# A nanobody against Halomonas glucose-inhibited division protein B, one mutation at a time

The target is glucose-inhibited division protein B from Halomonas; the sequence used here may be a single domain of it.

Target: MVVLALLALTACSDREEKVRQATLAVLVNQAEQLDGSRVATQGVVRHFEDPLHYWIEDEDLNRVEIFPHERIAPHLGETVRVVGVFEYSSAEGRRVTLESVEPIKTP
Starting nanobody: EVQLVESGGGLVQPGGSLRLSCAASGGTFSTDLMGWFRQAPGKEREFVAAIRLGDGYTAYADSVKGRFTISADNSKNTAYLQMNSLKPEDTAVYYCAKDSYPNGQDWGQGTLVTVSS

This is the structural model for those sequences.
């Protein structure tokens, strides 16, 4: 009898969010806690050429680096929604390795 | 690695003012950000203010807009936070931060600001 209830709870709780919706502000403020998580976030694609790197940023200057460069570079200047693995370390900062990227409407 | 030295914290009465300074080692690049976060006892660290060094663009947390002003003097590699109209809820350790590629964020040691009668 209890076994059926446990199985039902386990099956119903498989809604465990594998992709966490997070603003750039949350990713900046809680980077240590979110290290290793899959995240969905959005921002405007920027780059700098020396050294070459790409990031997305919001109006408050919260930002994360985006990899790989070949998948984000076509979106330079666009507002995008990205999904990917978020990582943080003191050596490499905040970064997202893309699983998907799509342009979204600019405000 | 960037080293950051904060100064200017202390005890002040409600309504008072303080000016925090953060001197950074290393170079200054146009995409670098400098700013402050704060952490009250038992609470999570929260964003306060930031400035982009190349063009002076500033951002503020809503809780400090109109009361705090961030500025930078790139020739001294130093950022400043002018804190006016201080309230008891502004009491926290204030951490300077610098965000630069590739290391991301480097942190200062923190300076305590106490706003109390």
């Amino acid at each position: 009898m209890v076994v059926l209830a446990l199985l039902a709870l386990t099956a119903c709780s498989d809604r465990e969010e594998k992709v966490r919706q997070a603003t750039l502000a949350v990713l900046v403020n809680q980077a240590e806690q979110l290290d290793g998580s899959r995240v969905a976030t959005q921002g405007v694609v920027r780059h700098f050429e020396d050294p070459l790197h790409y990031w997305i940023e919001d109006e408050d200057l919260n930002r994360v680096e985006i990899f790989p460069h070949e998948r984000i570079a076509p979106h330079l200047g666009e507002t995008v929604r990205v999904v990917g693995v978020f990582e943080y370390s003191s050596a490499e900062g905040r970064r997202v390795t893309l699983e998907s990227v799509e342009p979204i409407k600019t405000p | 690695e960037v080293q950051l030295v904060e100064s200017g914290g202390g005890l002040v009465q409600p309504g008072g003012s303080l000016r925090l300074s953060c001197a950074a080692s290393g170079g200054t690049f146009s995409t670098d950000l400098m700013g402050w976060f704060r952490q009250a006892p038992g609470k999570e660290r929260e964003f306060v203010a930031a400035i982009r060094l190349g063009d002076g663009y500033t951002a503020y947390a809503d809780s400090v807009k109109g009361r705090f002003t961030i500025s930078a003097d790139n020739s001294k590699n130093t950022a400043y936070l002018q804190m006016n109209s201080l309230k008891p809820e502004d009491t926290a350790v204030y951490y300077c931060a610098k965000d630069s590629y590739p290391n991301g964020q480097d942190w200062g040691q923190g300076t305590l600001v106490t706003v109390s009668s």

Every structure and every binding outcome below is computed from modeled complexes of the two chains; nothing was measured.

## Around the target's R63 and the aromatic patch

If I introduce D99F in CDR3 of the starting design, our first incumbent, does binding go down?

Prediction: Yes, it drops sharply, so the incumbent stays. D99 forms salt bridges with the target's R63 and R94, and its backbone hydrogen-bonds to R63. The model cannot place F99 with confidence. A likely reason is charge: phenylalanine has none to offer two arginines.

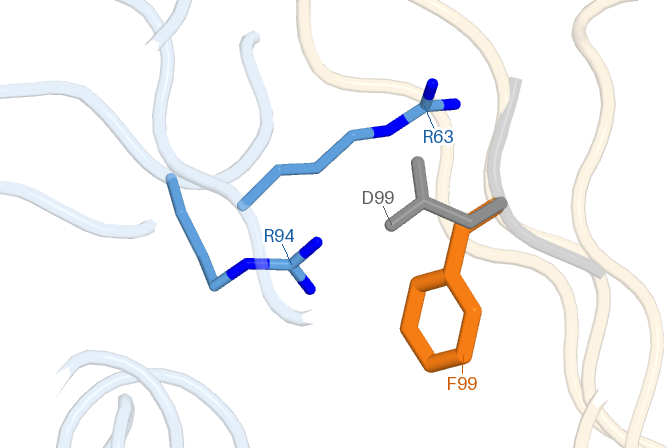
D99F laid onto the earlier design's pose, with the old side chain in gray, the new one in orange and the target's R63 and R94 in blue. Dashes in these pictures mark polar contacts in a single prediction; the text goes by what most predictions agree on, which may be fewer bonds.

What verdict would you give T31I, in CDR1, for binding the target?

Prediction: Unfavourable; binding goes down, and the incumbent is kept. T31 packs against the target's F48 and W55, while its backbone hydrogen-bonds to R63. No reliable position emerges for I31. Perhaps a bulkier, purely greasy side chain suits this spot less well than a small polar one.

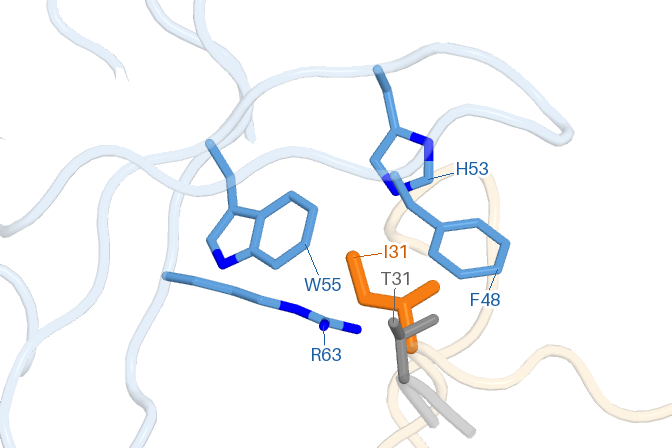
T31I beside the target's F48, H53, W55 and R63.

Indicate whether Y101D, in CDR3, raises, lowers, or preserves binding to the target.

Prediction: Lowers it, so Y101 remains. This tyrosine lies against the target's P51, H53 and E65, and the modeled position of D101 is too uncertain to read. Aspartate gives up the aromatic ring and brings a negative charge near E65, which probably hurts.

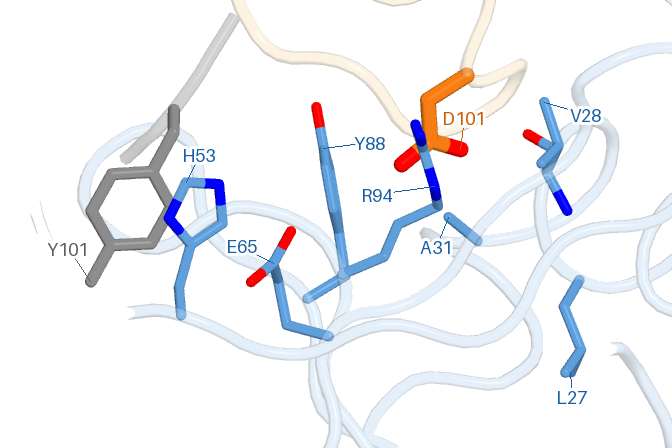
Y101D laid onto the earlier design's pose, near target residues including H53, E65 and Y88.

## The target's E57 and the S90–A91 loop

Verdict on R52F, in CDR2?

Prediction: Detrimental, by a large margin; the incumbent is unchanged. R52 makes a salt bridge with the target's E57. F52 has no trustworthy placement, but it is uncharged and cannot replace that pairing, which plausibly accounts for the loss.

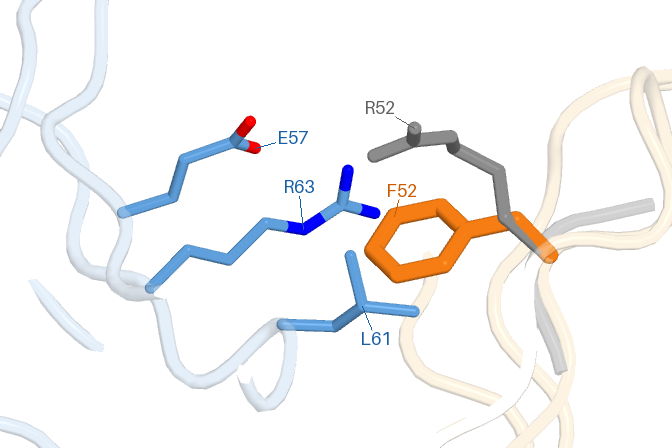
R52F laid onto the earlier design's pose, with the target's E57, L61 and R63.

Does the double variant L33F/N103R, in CDR1 and CDR3, weaken binding?

Prediction: Yes, it does, and badly; neither mutation is kept. L33 packs on the target's L61 and R63, and the side chain of N103 hydrogen-bonds to the backbone of S90 and A91. The model is unsure where either replacement goes. Both are larger, so crowding is possible, but the pair cannot tell us which mutation does the harm.

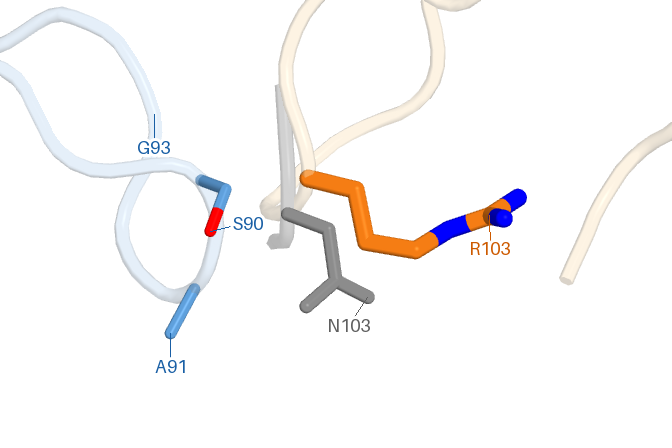
The N103R half of the double variant, near the target's S90, A91 and G93.

## The acidic position and the end of CDR3

If I introduce D99E, does binding go down?

Prediction: No, it goes up, and this variant becomes the incumbent. The pose shifts: E99 keeps a salt bridge with the target's R63, but loses the one with R94 and the backbone hydrogen bond to R63. Elsewhere, F29 and S100 now pack on F48, and A59 on L61. Glutamate keeps the negative charge on a longer side chain, which may suit the shifted pose, though the contacts do not settle the matter.

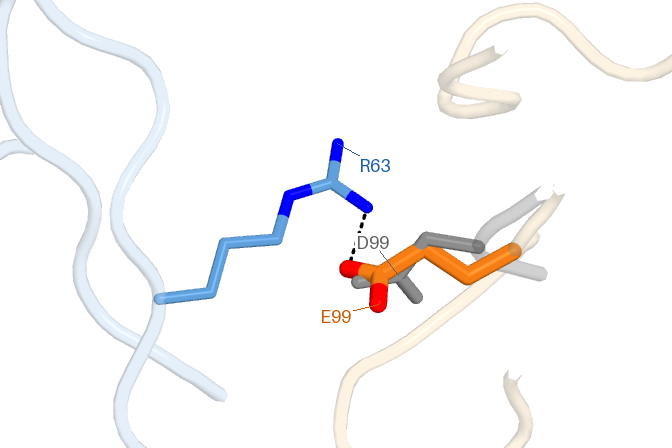
D99E near the target's R63, with the old binder laid onto the new pose.

What verdict would you give N103G/G104L for binding the target?

Prediction: Favourable; binding goes up, and both mutations are carried forward. In the incumbent, N103 hydrogen-bonds to the target's E65 and to the backbone of E92 and R94, while G104 has no lasting contact. Afterwards G103 only grazes Y88, G93 and R94, but L104 packs on A91, E92 and G93. E99 now pairs with R94 instead of R63. The new greasy surface may outweigh the lost hydrogen bonds, although the two mutations are not separated here.

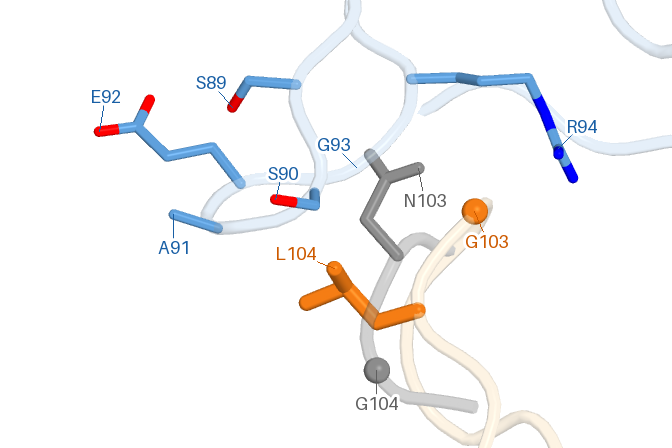
N103G/G104L by the target's S89 to R94 stretch, with the old binder laid onto the new pose.

## CDR1 over F48, L61 and R63

Indicate whether S30R raises, lowers, or preserves binding to the target.

Prediction: Preserves it; the result is about level, so the incumbent stays as it was. S30 just brushes the target's F48, and R30 finds no steady partner. With so little contact before or after, a flat result is unsurprising.

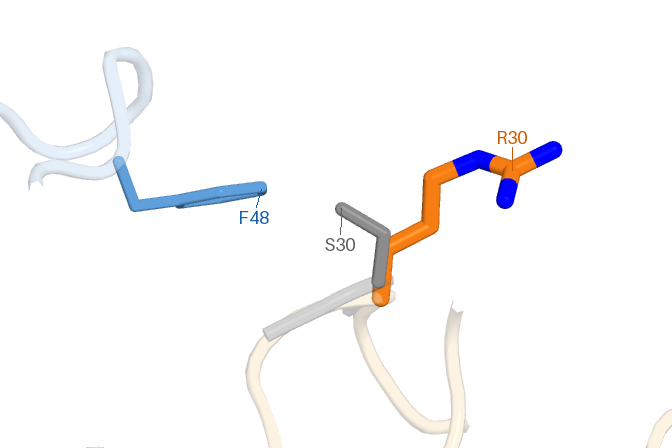
S30R near the target's F48.

Verdict on L33V?

Prediction: Detrimental, and L33 is retained. L33 packs on the target's L61 and R63, whereas V33 reaches only L61. E99 regains a salt bridge with R63, yet that does not rescue the variant. Valine is smaller, so it probably fills this greasy contact less completely.

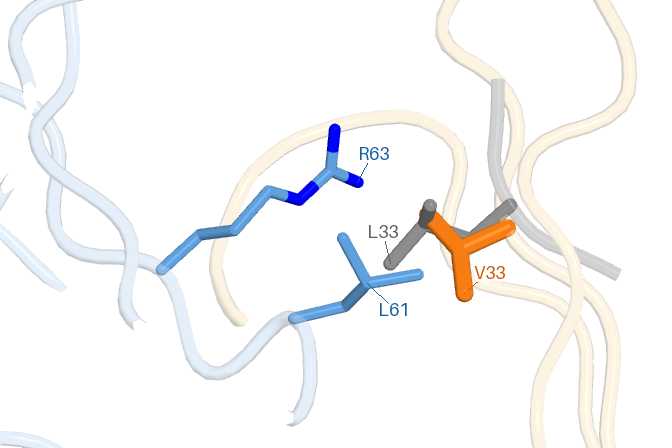
L33V beside the target's L61 and R63.

Does T31I/R52H, spanning CDR1 and CDR2, weaken binding?

Prediction: Yes, it does, by a wide margin, and neither mutation is adopted. I31 keeps its packing on the target's F48 but loses W55 and the backbone hydrogen bond to R63. H52 packs on R46 and L61 and hydrogen-bonds to E57, where R52 made a salt bridge. Losing that full charge pairing may matter, but the two mutations' shares cannot be divided.

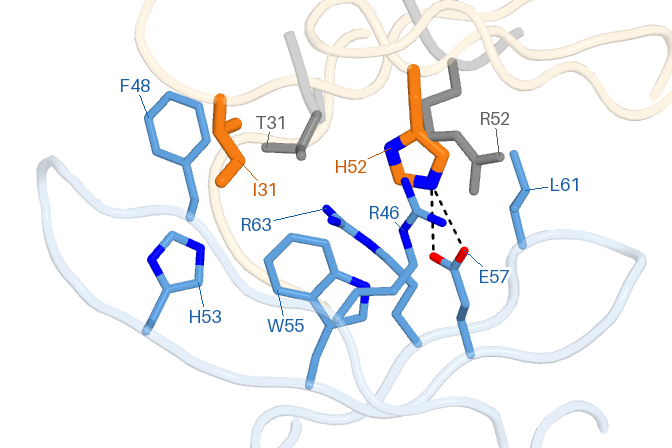
T31I/R52H among target residues including F48, W55, E57 and R63.

If I introduce F29Y/L33F, both in CDR1, does binding go down?

Prediction: Yes, it drops, so the incumbent stands. F29 packs on the target's F48, a contact Y29 does not hold. F33 still packs on L61 and R63, as L33 did, while T31 loses W55 and its backbone hydrogen bond to R63. The more polar tyrosine may sit less comfortably by F48, but the pairing leaves the blame open.

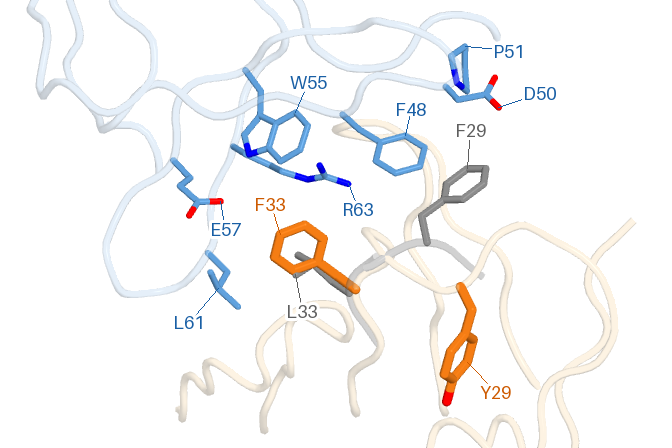
F29Y/L33F near target residues including F48, W55, L61 and R63.

## The body of CDR3 and its CDR2 neighbor

What verdict would you give P102L for binding the target?

Prediction: Unfavourable; binding goes down steeply, and P102 stays. It packs on the target's W55, R63, V64 and E65, and shares a backbone-to-backbone hydrogen bond with R94. L102 cannot be located confidently. Leucine is also greasy, so proline's compact, rigid shape may be what counts.

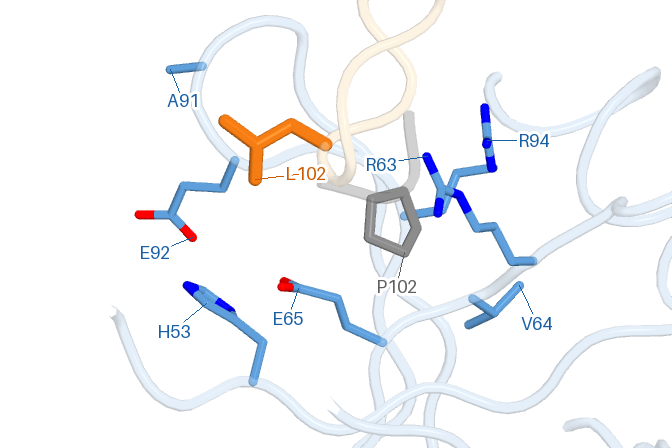
P102L near target residues including R63, V64, E65 and R94.

Indicate whether Y57H/E99D, in CDR2 and CDR3, raises, lowers, or preserves binding to the target.

Prediction: Lowers it, severely, and the incumbent keeps Y57 and E99. Y57 hydrogen-bonds through its side chain to the backbone of the target's E59 and packs on E59 and L61; H57 loses only the packing on E59. D99 actually gains contacts with R63 while holding R94. The smaller ring of histidine may cover less surface, but the contacts do not explain so large a drop, nor assign it to one mutation.

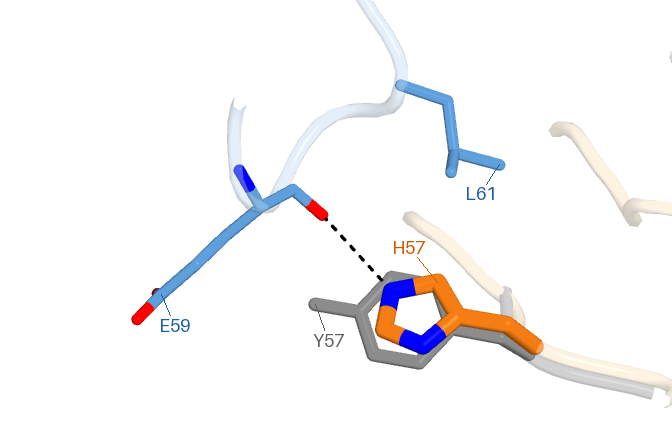
The Y57H half of the double variant, with the target's E59 and L61.

Verdict on L104M?

Prediction: Detrimental, strongly so; L104 is kept. L104 packs on the target's A91, E92 and G93, but M104 touches only E92. Both side chains are greasy, so the difference probably lies in shape. A regained salt bridge between E99 and R63 does not make up for it.

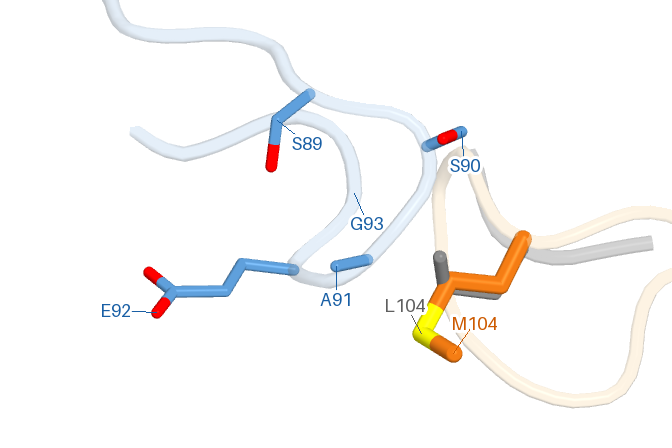
L104M near the target's A91, E92 and G93.

Does S100R, in CDR3, weaken binding?

Prediction: No, it strengthens it, and R100 joins the incumbent. S100 offers a backbone hydrogen bond to the target's H53; R100 merely skims H53 and R63. The listed contacts do not explain the gain, so its cause stays open.

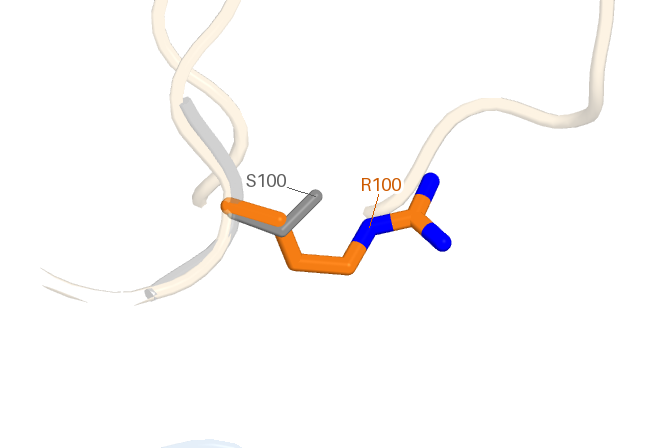
S100R, with no target residue close enough to be drawn.

## CDR2 over E57 and D60

If I introduce R52W, does binding go down?

Prediction: Yes, it drops heavily, and R52 remains. R52 pairs with the target's E57 despite sitting near two like charges, R46 and R63. W52 gets no dependable position. As with phenylalanine here, the aromatic replacement lacks the positive charge E57 appears to favor.

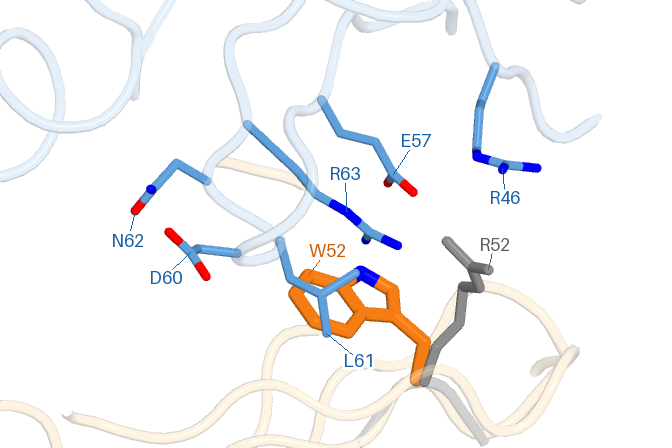
R52W laid onto the earlier design's pose, near target residues including E57, L61 and R63.

What verdict would you give A59E for binding the target?

Prediction: Unfavourable; binding goes down by a large margin, so A59 is retained. A59 packs on the target's D60 and L61. The binder's new glutamate still packs on D60 but loses L61, and Y57 no longer packs on the target's own E59. Putting a negative charge beside D60 likely causes repulsion.

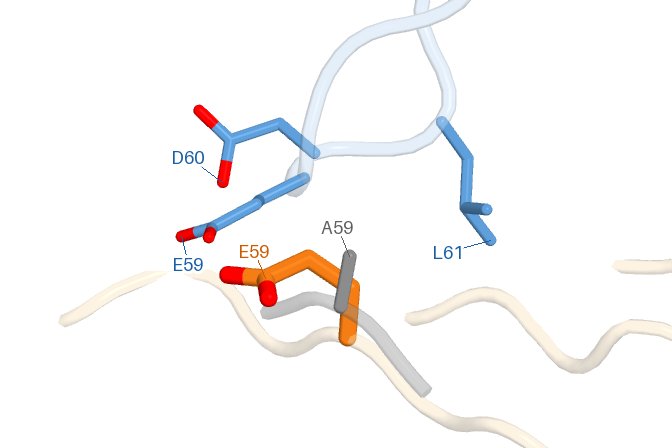
A59E near the target's E59, D60 and L61.

## CDR2 and CDR3 along the target's strands

Indicate whether A59T/G103L raises, lowers, or preserves binding to the target.

Prediction: Lowers it, and the incumbent keeps A59 and G103. T59 gains a hydrogen bond to the target's D60 but loses L61. L103 packs on W55, R63, V64 and E65, far more than G103, which only grazes Y88, G93 and R94. F29, however, loses F48 and P51. The bulk of L103 may disturb the fit, but the mutations are not tested apart.

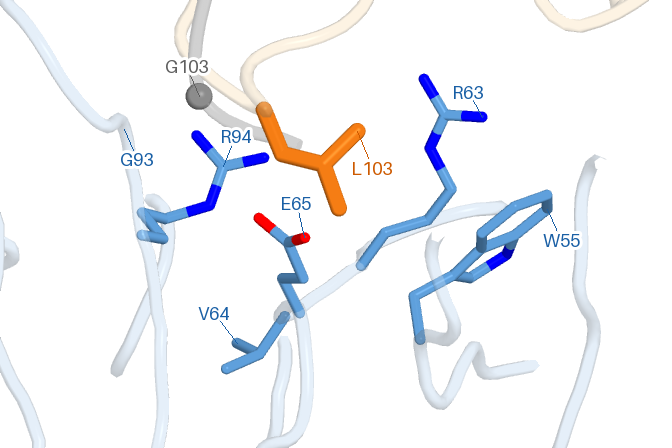
The G103L half of the double variant, near target residues including W55, V64, E65 and R94.

Verdict on G103Q?

Prediction: Detrimental, and heavily; G103 stays. Q103 makes only glancing contact with the target's H53, E65 and G93, while F29 loses P51, Y57 loses E59 and A59 loses L61. A larger polar side chain seems to cost more here than it returns.

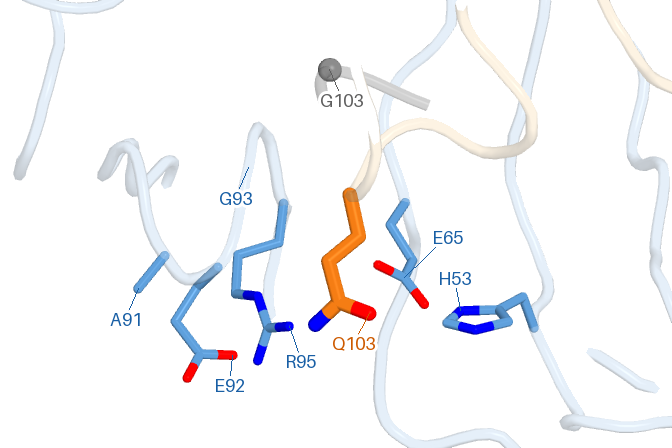
G103Q near target residues including H53, E65 and G93, with the old binder laid onto the new pose.

## The design that comes out

The overall best is the incumbent left standing: the starting nanobody plus D99E, N103G/G104L and S100R. It is predicted to bind far better than the start.

Final nanobody: EVQLVESGGGLVQPGGSLRLSCAASGGTFSTDLMGWFRQAPGKEREFVAAIRLGDGYTAYADSVKGRFTISADNSKNTAYLQMNSLKPEDTAVYYCAKERYPGLQDWGQGTLVTVSS

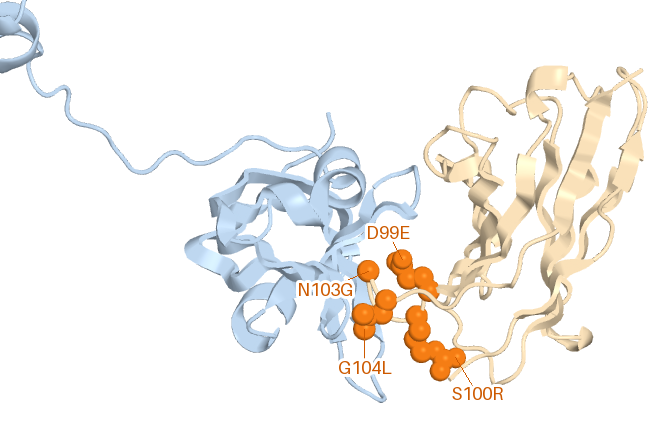
The whole final complex, with the target in pale blue, the binder in pale orange and the side chains that differ from the start as orange spheres.

## What this target wants from a binder

The predictions favor charge where the target offers its opposite. Position 99 wants an acid facing R63 and R94: glutamate beats aspartate in the one direct comparison, and phenylalanine fails badly. Position 52 wants arginine for E57; phenylalanine and tryptophan both fail, and histidine does poorly alongside T31I.

Between those charges, the favored surface is greasy and closely fitted. Leucine at 33 covers L61 and R63 better than valine, while phenylalanine there appears only in losing pairs. Leucine at 104 outdoes methionine, and proline at 102 outdoes leucine. Tyrosine at 101 is preferred to aspartate. F29 and Y57 also look worth keeping, though their replacements were only tested in company.

Small side chains suit other positions. Threonine at 31 is favored over isoleucine, and alanine at 59 over glutamate, which meets D60. Glycine at 103 is favored over glutamine, with leucine losing only in a pair. Position 30 seems indifferent to serine or arginine, and arginine at 100 helps for reasons the contacts do not show.

What to avoid, on these predictions, is an acid beside D60 or E65, an uncharged side chain facing E57 or the R63–R94 pair, and extra bulk at 103. Nor is a longer list of contacts a safe guide: several variants gain some and are still predicted to bind worse.